Designing a minibinder against a 2EXR domain-containing protein

The target is a 2EXR domain-containing protein from Pleosporales, and the sequence used here may be just one domain of it.

Target sequence: MTVEPRTVNAELTHQTPTDREYYLISSTLVPAVLQACREAQNHGLYQKAFSELAVHGHGAQYVWVDFATDTIDIGESMFDSFKPVASSIQHLRFAREMQAEWFYHTEVEDVKYFVNAKEIWVVPLDGLFSCVGATEEHYWPCGDESVFFIDPDNRERVFRGPDGEDEIDTMYGPKEGMSR

Starting binder, 68 residues: MTIEEKKKELIEKINYLYKLVKDEPDKITKEDIYYFFKDLFKEFPSELIDLMKEEKKKIIELFEELNK

Computed backbone of the complex, before any changes:
Amino acid sequence: MTVEPRTVNAELTHQTPTDREYYLISSTLVPAVLQACREAQNHGLYQKAFSELAVHGHGAQYVWVDFATDTIDIGESMFDSFKPVASSIQHLRFAREMQAEWFYHTEVEDVKYFVNAKEIWVVPLDGLFSCVGATEEHYWPCGDESVFFIDPDNRERVFRGPDGEDEIDTMYGPKEGMSR
Amino acid sequence: MTIEEKKKELIEKINYLYKLVKDEPDKITKEDIYYFFKDLFKEFPSELIDLMKEEKKKIIELFEELNK
């Protein structure tokens, strides 16, 4: 049985839109090797993570993670909420409307909390073209060449760094109708 | 609606949030404050972005001071 790199979902959510208490959830299954072998648990291939974000009695109390290999997908969860654990995350994934004024002008600044990120994977909810300029316009702690843009309409298509932005711009960059 | 009319409306909403944070800090979370501003950024024109950024910073600082 081998340890494979995974994308691990770790999100903060609430039970209803009016529920003011956010709690940790993960849709990612516990690795089979941990279920079958206590020695794998004891050797620390995976660790219990994110307990700092847990709410007693609600959702997950931790998530099994290998920070060196696993990509942590926080979805649309607020970056600031992950601040207590951000330095542990080496491979970050998130989903955003990249050209929304909230993200573009203020929320993106919180990406700086992920000081040890080696890679950042972005799912642009407002379409792939919204990523053009992102590495120039924003600070990415992993460096511009380690930012990846995932096509929201074809999650197998991935574009890397500034060259990836140029490819996107070439494919989708009509001048007319561009938002200011 | 003019930018000045929108600005007045924005200031009224921000002042409401200040009152909530000052008067009822145990009934509001930092997440509530962030989502409140996220909605403001959607509702108000781009000319008011600098105002919203400055006020968000002030309210978050106030919230953190009151919840130490």

The site comprises the target's Asp80, Ser81, Glu101, Trp102, His105, Thr106, Glu107 and Glu109 in helices, and Arg20, Tyr22 and Met78 in loops. The binder faces it mainly with helices 2 and 3. All structures and binding changes here are a model's predictions, not measurements. Each round edits the parent sequence, the best binder so far, and is compared with it.

What does Ser46→Lys + Lys56→Tyr do to the starting binder? The pair is predicted to strengthen binding, and both edits enter the parent sequence. In helix 3, Ser46 only grazes the target's Glu101, whereas the longer, positive lysine lies against it and forms a salt bridge. Tyr56 gives up the lysine's hydrogen bond to the target's Thr106 but keeps contact with Thr106 and Trp102, an aromatic neighbor suited to its ring.

Elsewhere, the binder's Tyr34 trades contact with Asp80 for a hydrogen bond to Glu107, and its Lys57 pairs with Glu109. Its Glu31 loses a hydrogen bond to Ser81, and its Phe41 loses touch with Thr106. Neither edit can be credited alone.

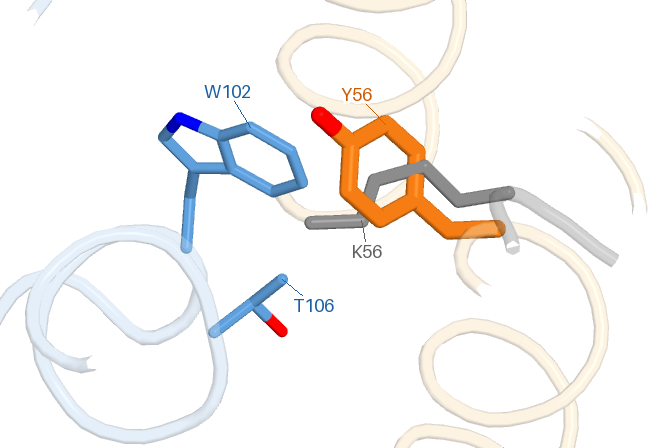
Lys56→Tyr beside the target's Trp102 and Thr106, with the old side chain gray, the new one orange and target residues blue. The close-ups each come from a single predicted structure, whose polar contacts are dashed; the description keeps to bonds found in a majority of the models.

How does Asp32→Leu + Tyr34→Phe, in helix 2, fare? It is computed to be highly unfavorable. Uncharged leucine cannot replace the salt bridge from Asp32 to the target's Arg20 and finds no lasting contact. Phe34 loses the hydrogen bond to the target's Glu107 but still rests on Met78, Trp102 and Glu107. The broken charge pair is a plausible cause.

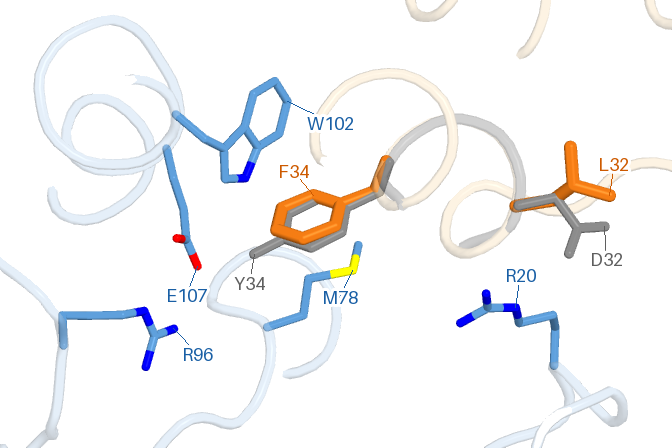
Tyr34→Phe and Asp32→Leu with the target's Arg20, Met78, Trp102 and Glu107.

What about Asp32→Trp + Tyr56→Leu? This binder is far less likely to bind, by the model, which cannot place it reliably. The edits remove the acid paired with the target's Arg20 and the ring lying on Trp102 and Thr106, and either could matter.

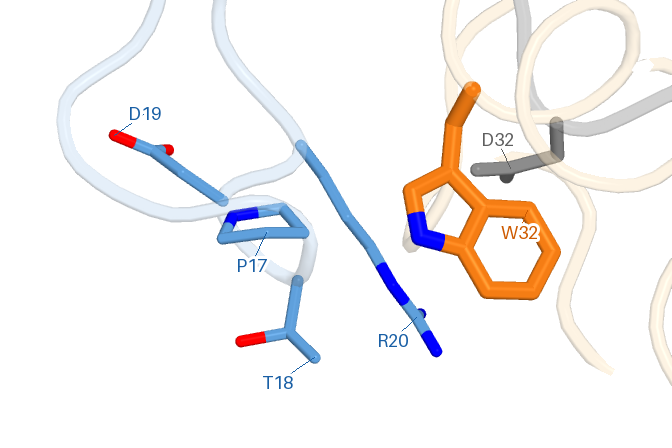
Asp32→Trp near the target's Asp19 and Arg20.

What follows from Lys30→Trp + Lys46→Arg? Binding is predicted to weaken sharply. Arg46 preserves the salt bridge to the target's Glu101, but Trp30, in helix 2, merely leans on Asp80 where lysine paired with its charge. That loss seems the likelier cause, even though the binder's Glu64 no longer sits near the like-charged Asp80.

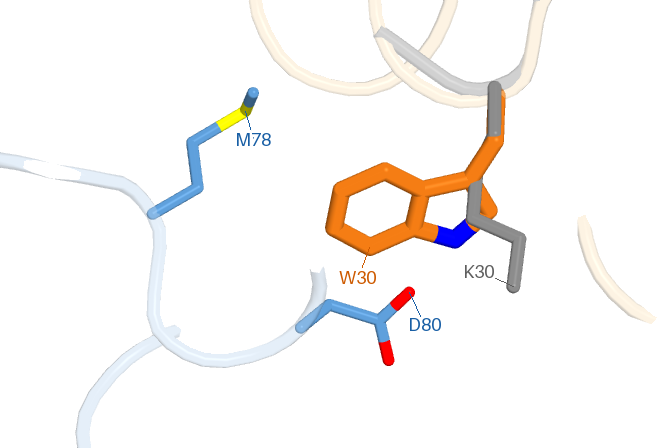
Lys30→Trp beside the target's Met78 and Asp80.

How does Asp32→Trp + Lys53→Asn compare with the parent sequence? It is predicted to diminish binding. Trp32 just brushes the target's Arg20, with no salt bridge. In helix 3, Lys53 lies along the target's His105, hydrogen-bonds to its backbone and pairs with Glu109, while the shorter, neutral asparagine bonds to Thr106 instead. That new bond apparently does not repay the lost charge pairs.

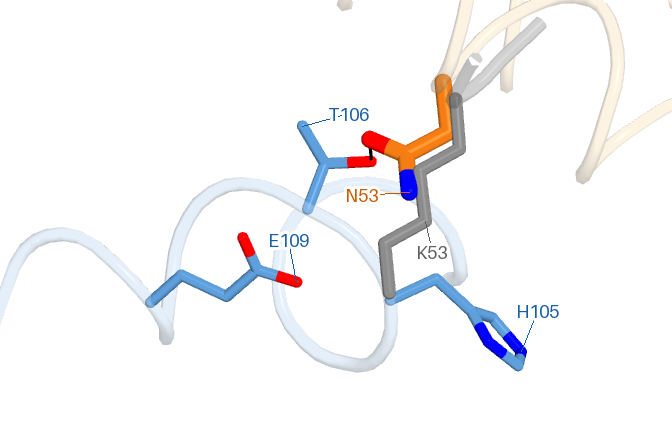
Lys53→Asn with the target's His105, Thr106 and Glu109.

What is the effect of Lys30→Arg + Tyr35→Val? The combination is computed to be unfavorable. Arg30 keeps the salt bridge to the target's Asp80 and adds packing against it. In helix 2, Tyr35 only skims the target's Tyr22 and Met78, and the smaller valine makes no persistent contact. These modest changes do not clearly explain the decline.

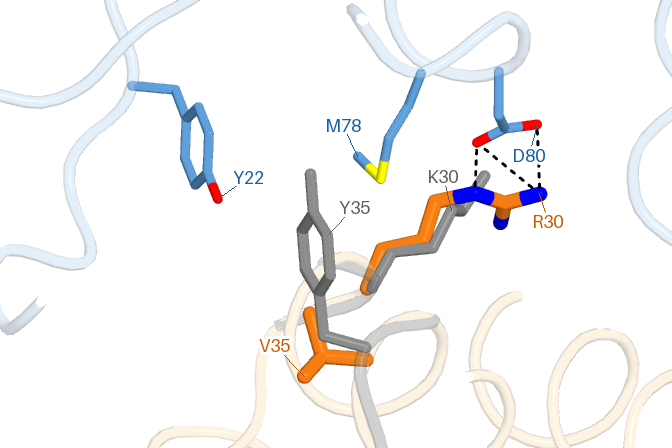
Lys30→Arg and Tyr35→Val with the target's Tyr22, Met78 and Asp80.

What happens with Phe37→His + Ile49→Thr? The edits are predicted to be severely damaging, and no dependable complex emerges. In the parent sequence, Phe37 of helix 2 rests on the target's Trp102, and Ile49 of helix 3 on Glu101 and His105. Both replacements are smaller and more polar, so they may cover this surface poorly.

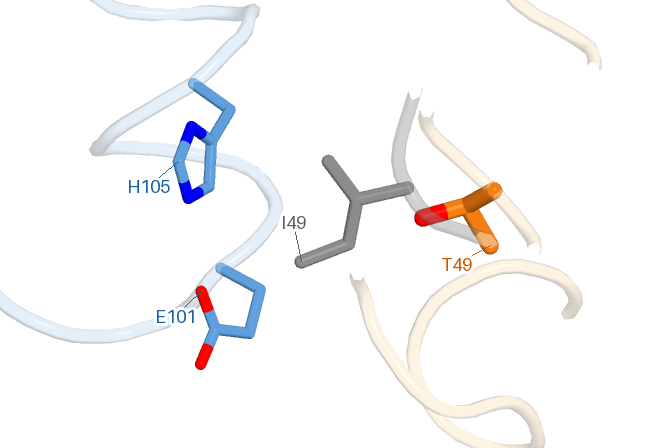
Ile49→Thr laid onto the parent sequence's pose, beside the target's Glu101 and His105.

Where does Asp32→Pro + Lys38→Ala lead? It is predicted to weaken binding greatly. Pro32 touches the target's Arg20 without pairing with its charge, and proline can also strain a helix. Ala38, in helix 2, still meets the target's Trp102 but offers less surface than lysine's long carbon chain. New hydrogen bonds from the binder's Thr29 to the Arg20 backbone and from its Glu31 to Ser81 do not appear to compensate.

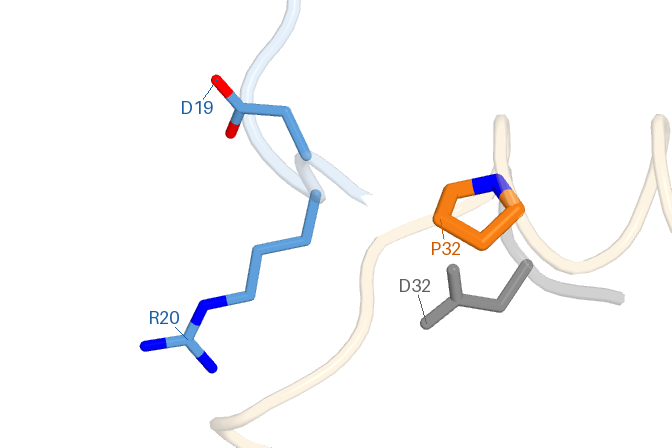
Asp32→Pro beside the target's Asp19 and Arg20.

How does the binder respond to Phe37→His + Lys57→Tyr? By the model, it becomes much less likely to bind, and its placement is uncertain. The edits put a polar ring where Phe37 met the target's Trp102 and remove the helix 3 charge paired with Glu109. Both His37 variants fare badly, which suggests a preference for a nonpolar ring without proving it.

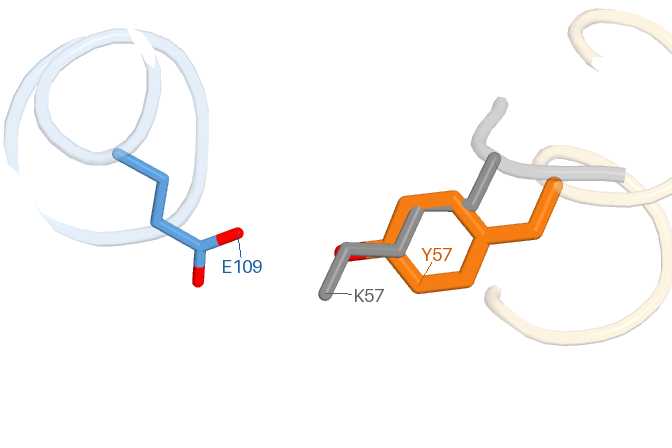
Lys57→Tyr laid onto the parent sequence's pose, near the target's Glu109.

What does Lys38→Glu + Lys53→Tyr bring? The result is computed to be strongly unfavorable, with no trustworthy pose to inspect. One replaced lysine lay on the target's Trp102, and the other engaged His105 and Glu109. Removing both and adding an acid plausibly suits this acidic site poorly.

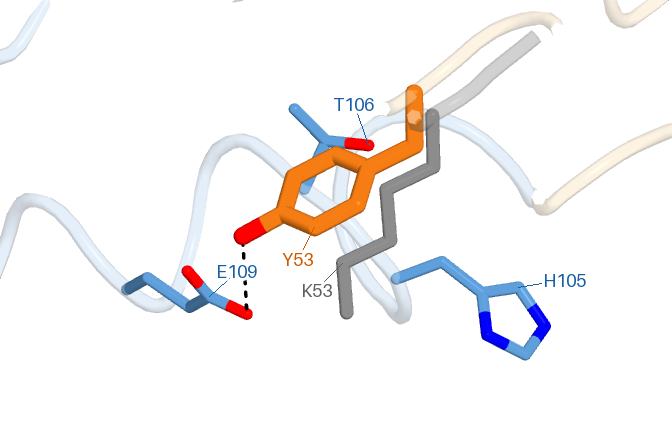
Lys53→Tyr with the target's His105, Thr106 and Glu109.

And Lys53→Ala + Tyr56→Glu? These edits are predicted to diminish binding. Ala53 loses the links to the target's His105 and Glu109 and hardly reaches Thr106. Glu56 hydrogen-bonds to the target's Trp102 but gives up the ring's packing on Trp102 and Thr106. The binder's Tyr34 also shifts from Glu107 to Asp80. Lost reach, charge and packing probably outweigh the new bonds.

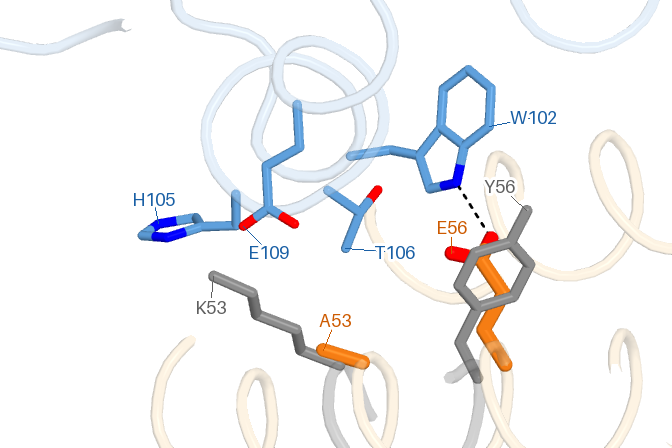
Tyr56→Glu and Lys53→Ala with the target's Trp102, His105, Thr106 and Glu109.

What comes of Leu17→Ala + Tyr34→His? The pair is predicted to be tolerated, with about the same result as the parent sequence, which stays in place. Position 17, in helix 1, has no regular target contact either way. His34 still sits against the target's Met78, Trp102 and Glu107, and hydrogen-bonds to Trp102 instead of Glu107. The bond to Glu107 therefore seems dispensable.

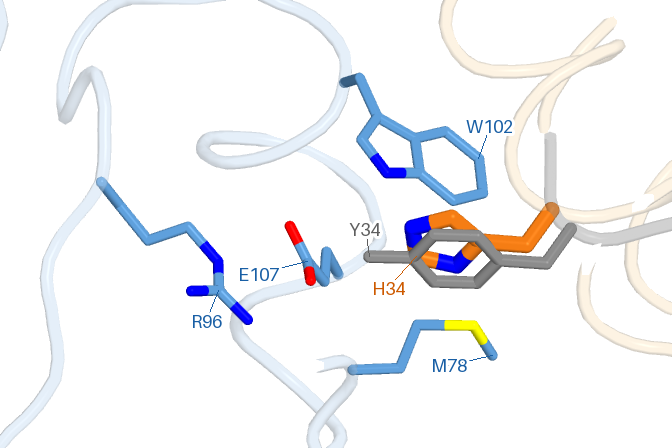
Tyr34→His with the target's Met78, Trp102 and Glu107.

How does Tyr34→Phe + Ile49→Thr turn out? A steep fall in binding is predicted. Phe34 stays on the target's Met78 and Trp102 but leaves Glu107, and Thr49 keeps His105 but loses Glu101. With both Thr49 variants faring badly, isoleucine's larger nonpolar surface may be important, though neither round isolates it.

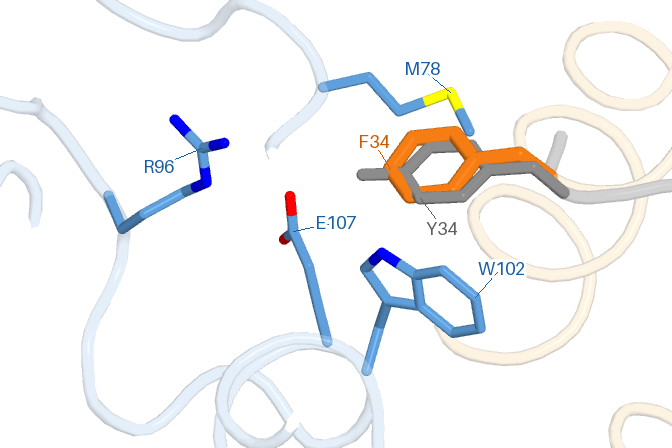
Tyr34→Phe with the target's Met78, Trp102 and Glu107.

What does Lys38→Leu + Ile49→Arg do? It is predicted to be very damaging, and the model settles on no convincing arrangement. Leucine removes a positive charge beside the target's Trp102, while arginine puts a long, charged chain where isoleucine fitted against Glu101 and His105. A nearby target acid is apparently no guarantee that an added positive charge will help.

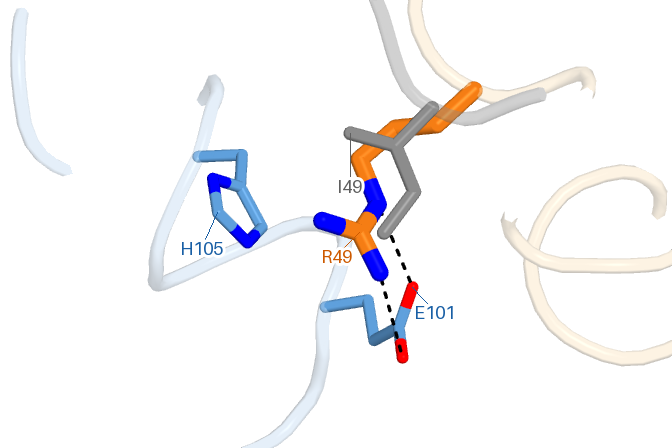
Ile49→Arg beside the target's Glu101 and His105.

What is the effect of Tyr34→Phe + Phe41→Tyr? It is predicted to boost binding, and both edits join the parent sequence. Phe34 retains contact with the target's Met78, Trp102 and Glu107, without the hydrogen bond. Further along helix 2, Tyr41 keeps the old ring's contacts with Glu101 and Trp102, and also reaches Thr106 and hydrogen-bonds to it. That added bond is a plausible source of the gain, though the edits are not tested separately. The result also suggests that the earlier Phe34 variants suffered mainly from their partner edits, Leu32 and Thr49.

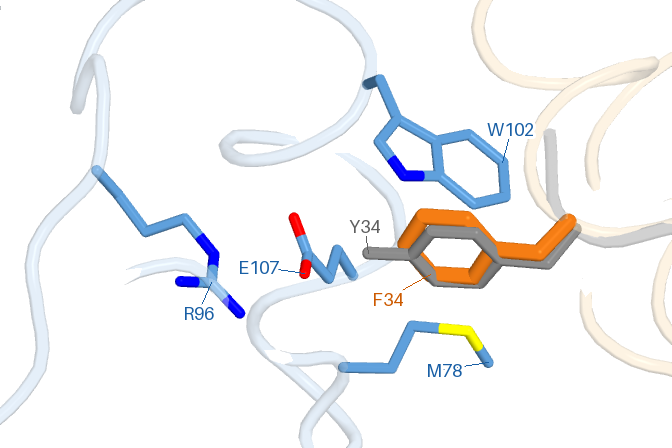
Tyr34→Phe among the target's Met78, Trp102 and Glu107.

How does Lys30→Glu + Glu31→Asp fare? The change is computed to be markedly unfavorable. Glu30 replaces the salt bridge to the target's Asp80 with a close approach of like charges. Asp31, next to it in helix 2, still contacts the target's Tyr22 and Met78, but the binder's loop residue Lys27 loses its backbone hydrogen bond to Arg20. Repulsion at Asp80 is the most evident explanation.

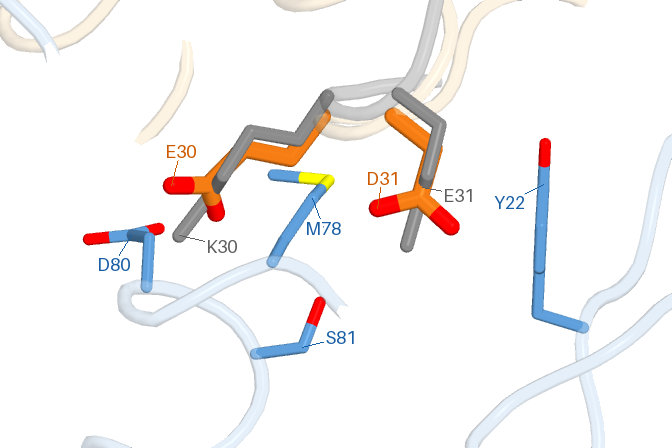
Glu31→Asp and Lys30→Glu with the target's Tyr22, Met78, Asp80 and Ser81.

The best design carries Tyr34→Phe + Phe41→Tyr + Ser46→Lys + Lys56→Tyr. By the model, it is far more likely to bind than the starting binder, and its interface is predicted with confidence.

Final sequence: MTIEEKKKELIEKINYLYKLVKDEPDKITKEDIFYFFKDLYKEFPKELIDLMKEEYKKIIELFEELNK

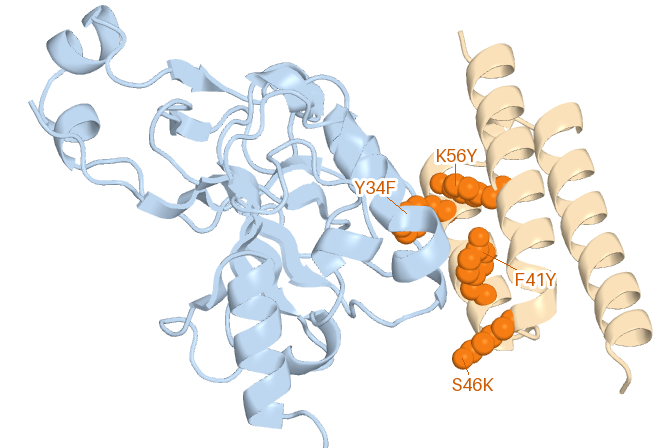
The whole final complex, with the target pale blue, the binder pale orange and side chains that differ from the start as orange spheres.

What does this target want from a binder? Because every round pairs two edits, single-position preferences are inferences. The predictions favor rings around the target's Trp102, supplied by the binder's Phe34, Phe37, Tyr41 and Tyr56, together with the long chain of Lys38. Position 34 appears to accept several rings, while position 41 seems suited to one whose hydroxyl can reach the target's Thr106. Beside the target's Glu101 and His105, they favor nonpolar Ile49.

Around this core, the predictions favor matched charges: the binder's Lys30 with Asp80, Lys46 with Glu101, Lys53 and Lys57 with Glu109, and Asp32 with Arg20. Lys53 also has the length to bond to the target's His105 backbone. They argue against an acid at position 30, an uncharged residue at 32, polar replacements at 37 or 49, and giving up the lysines at 38 and 53.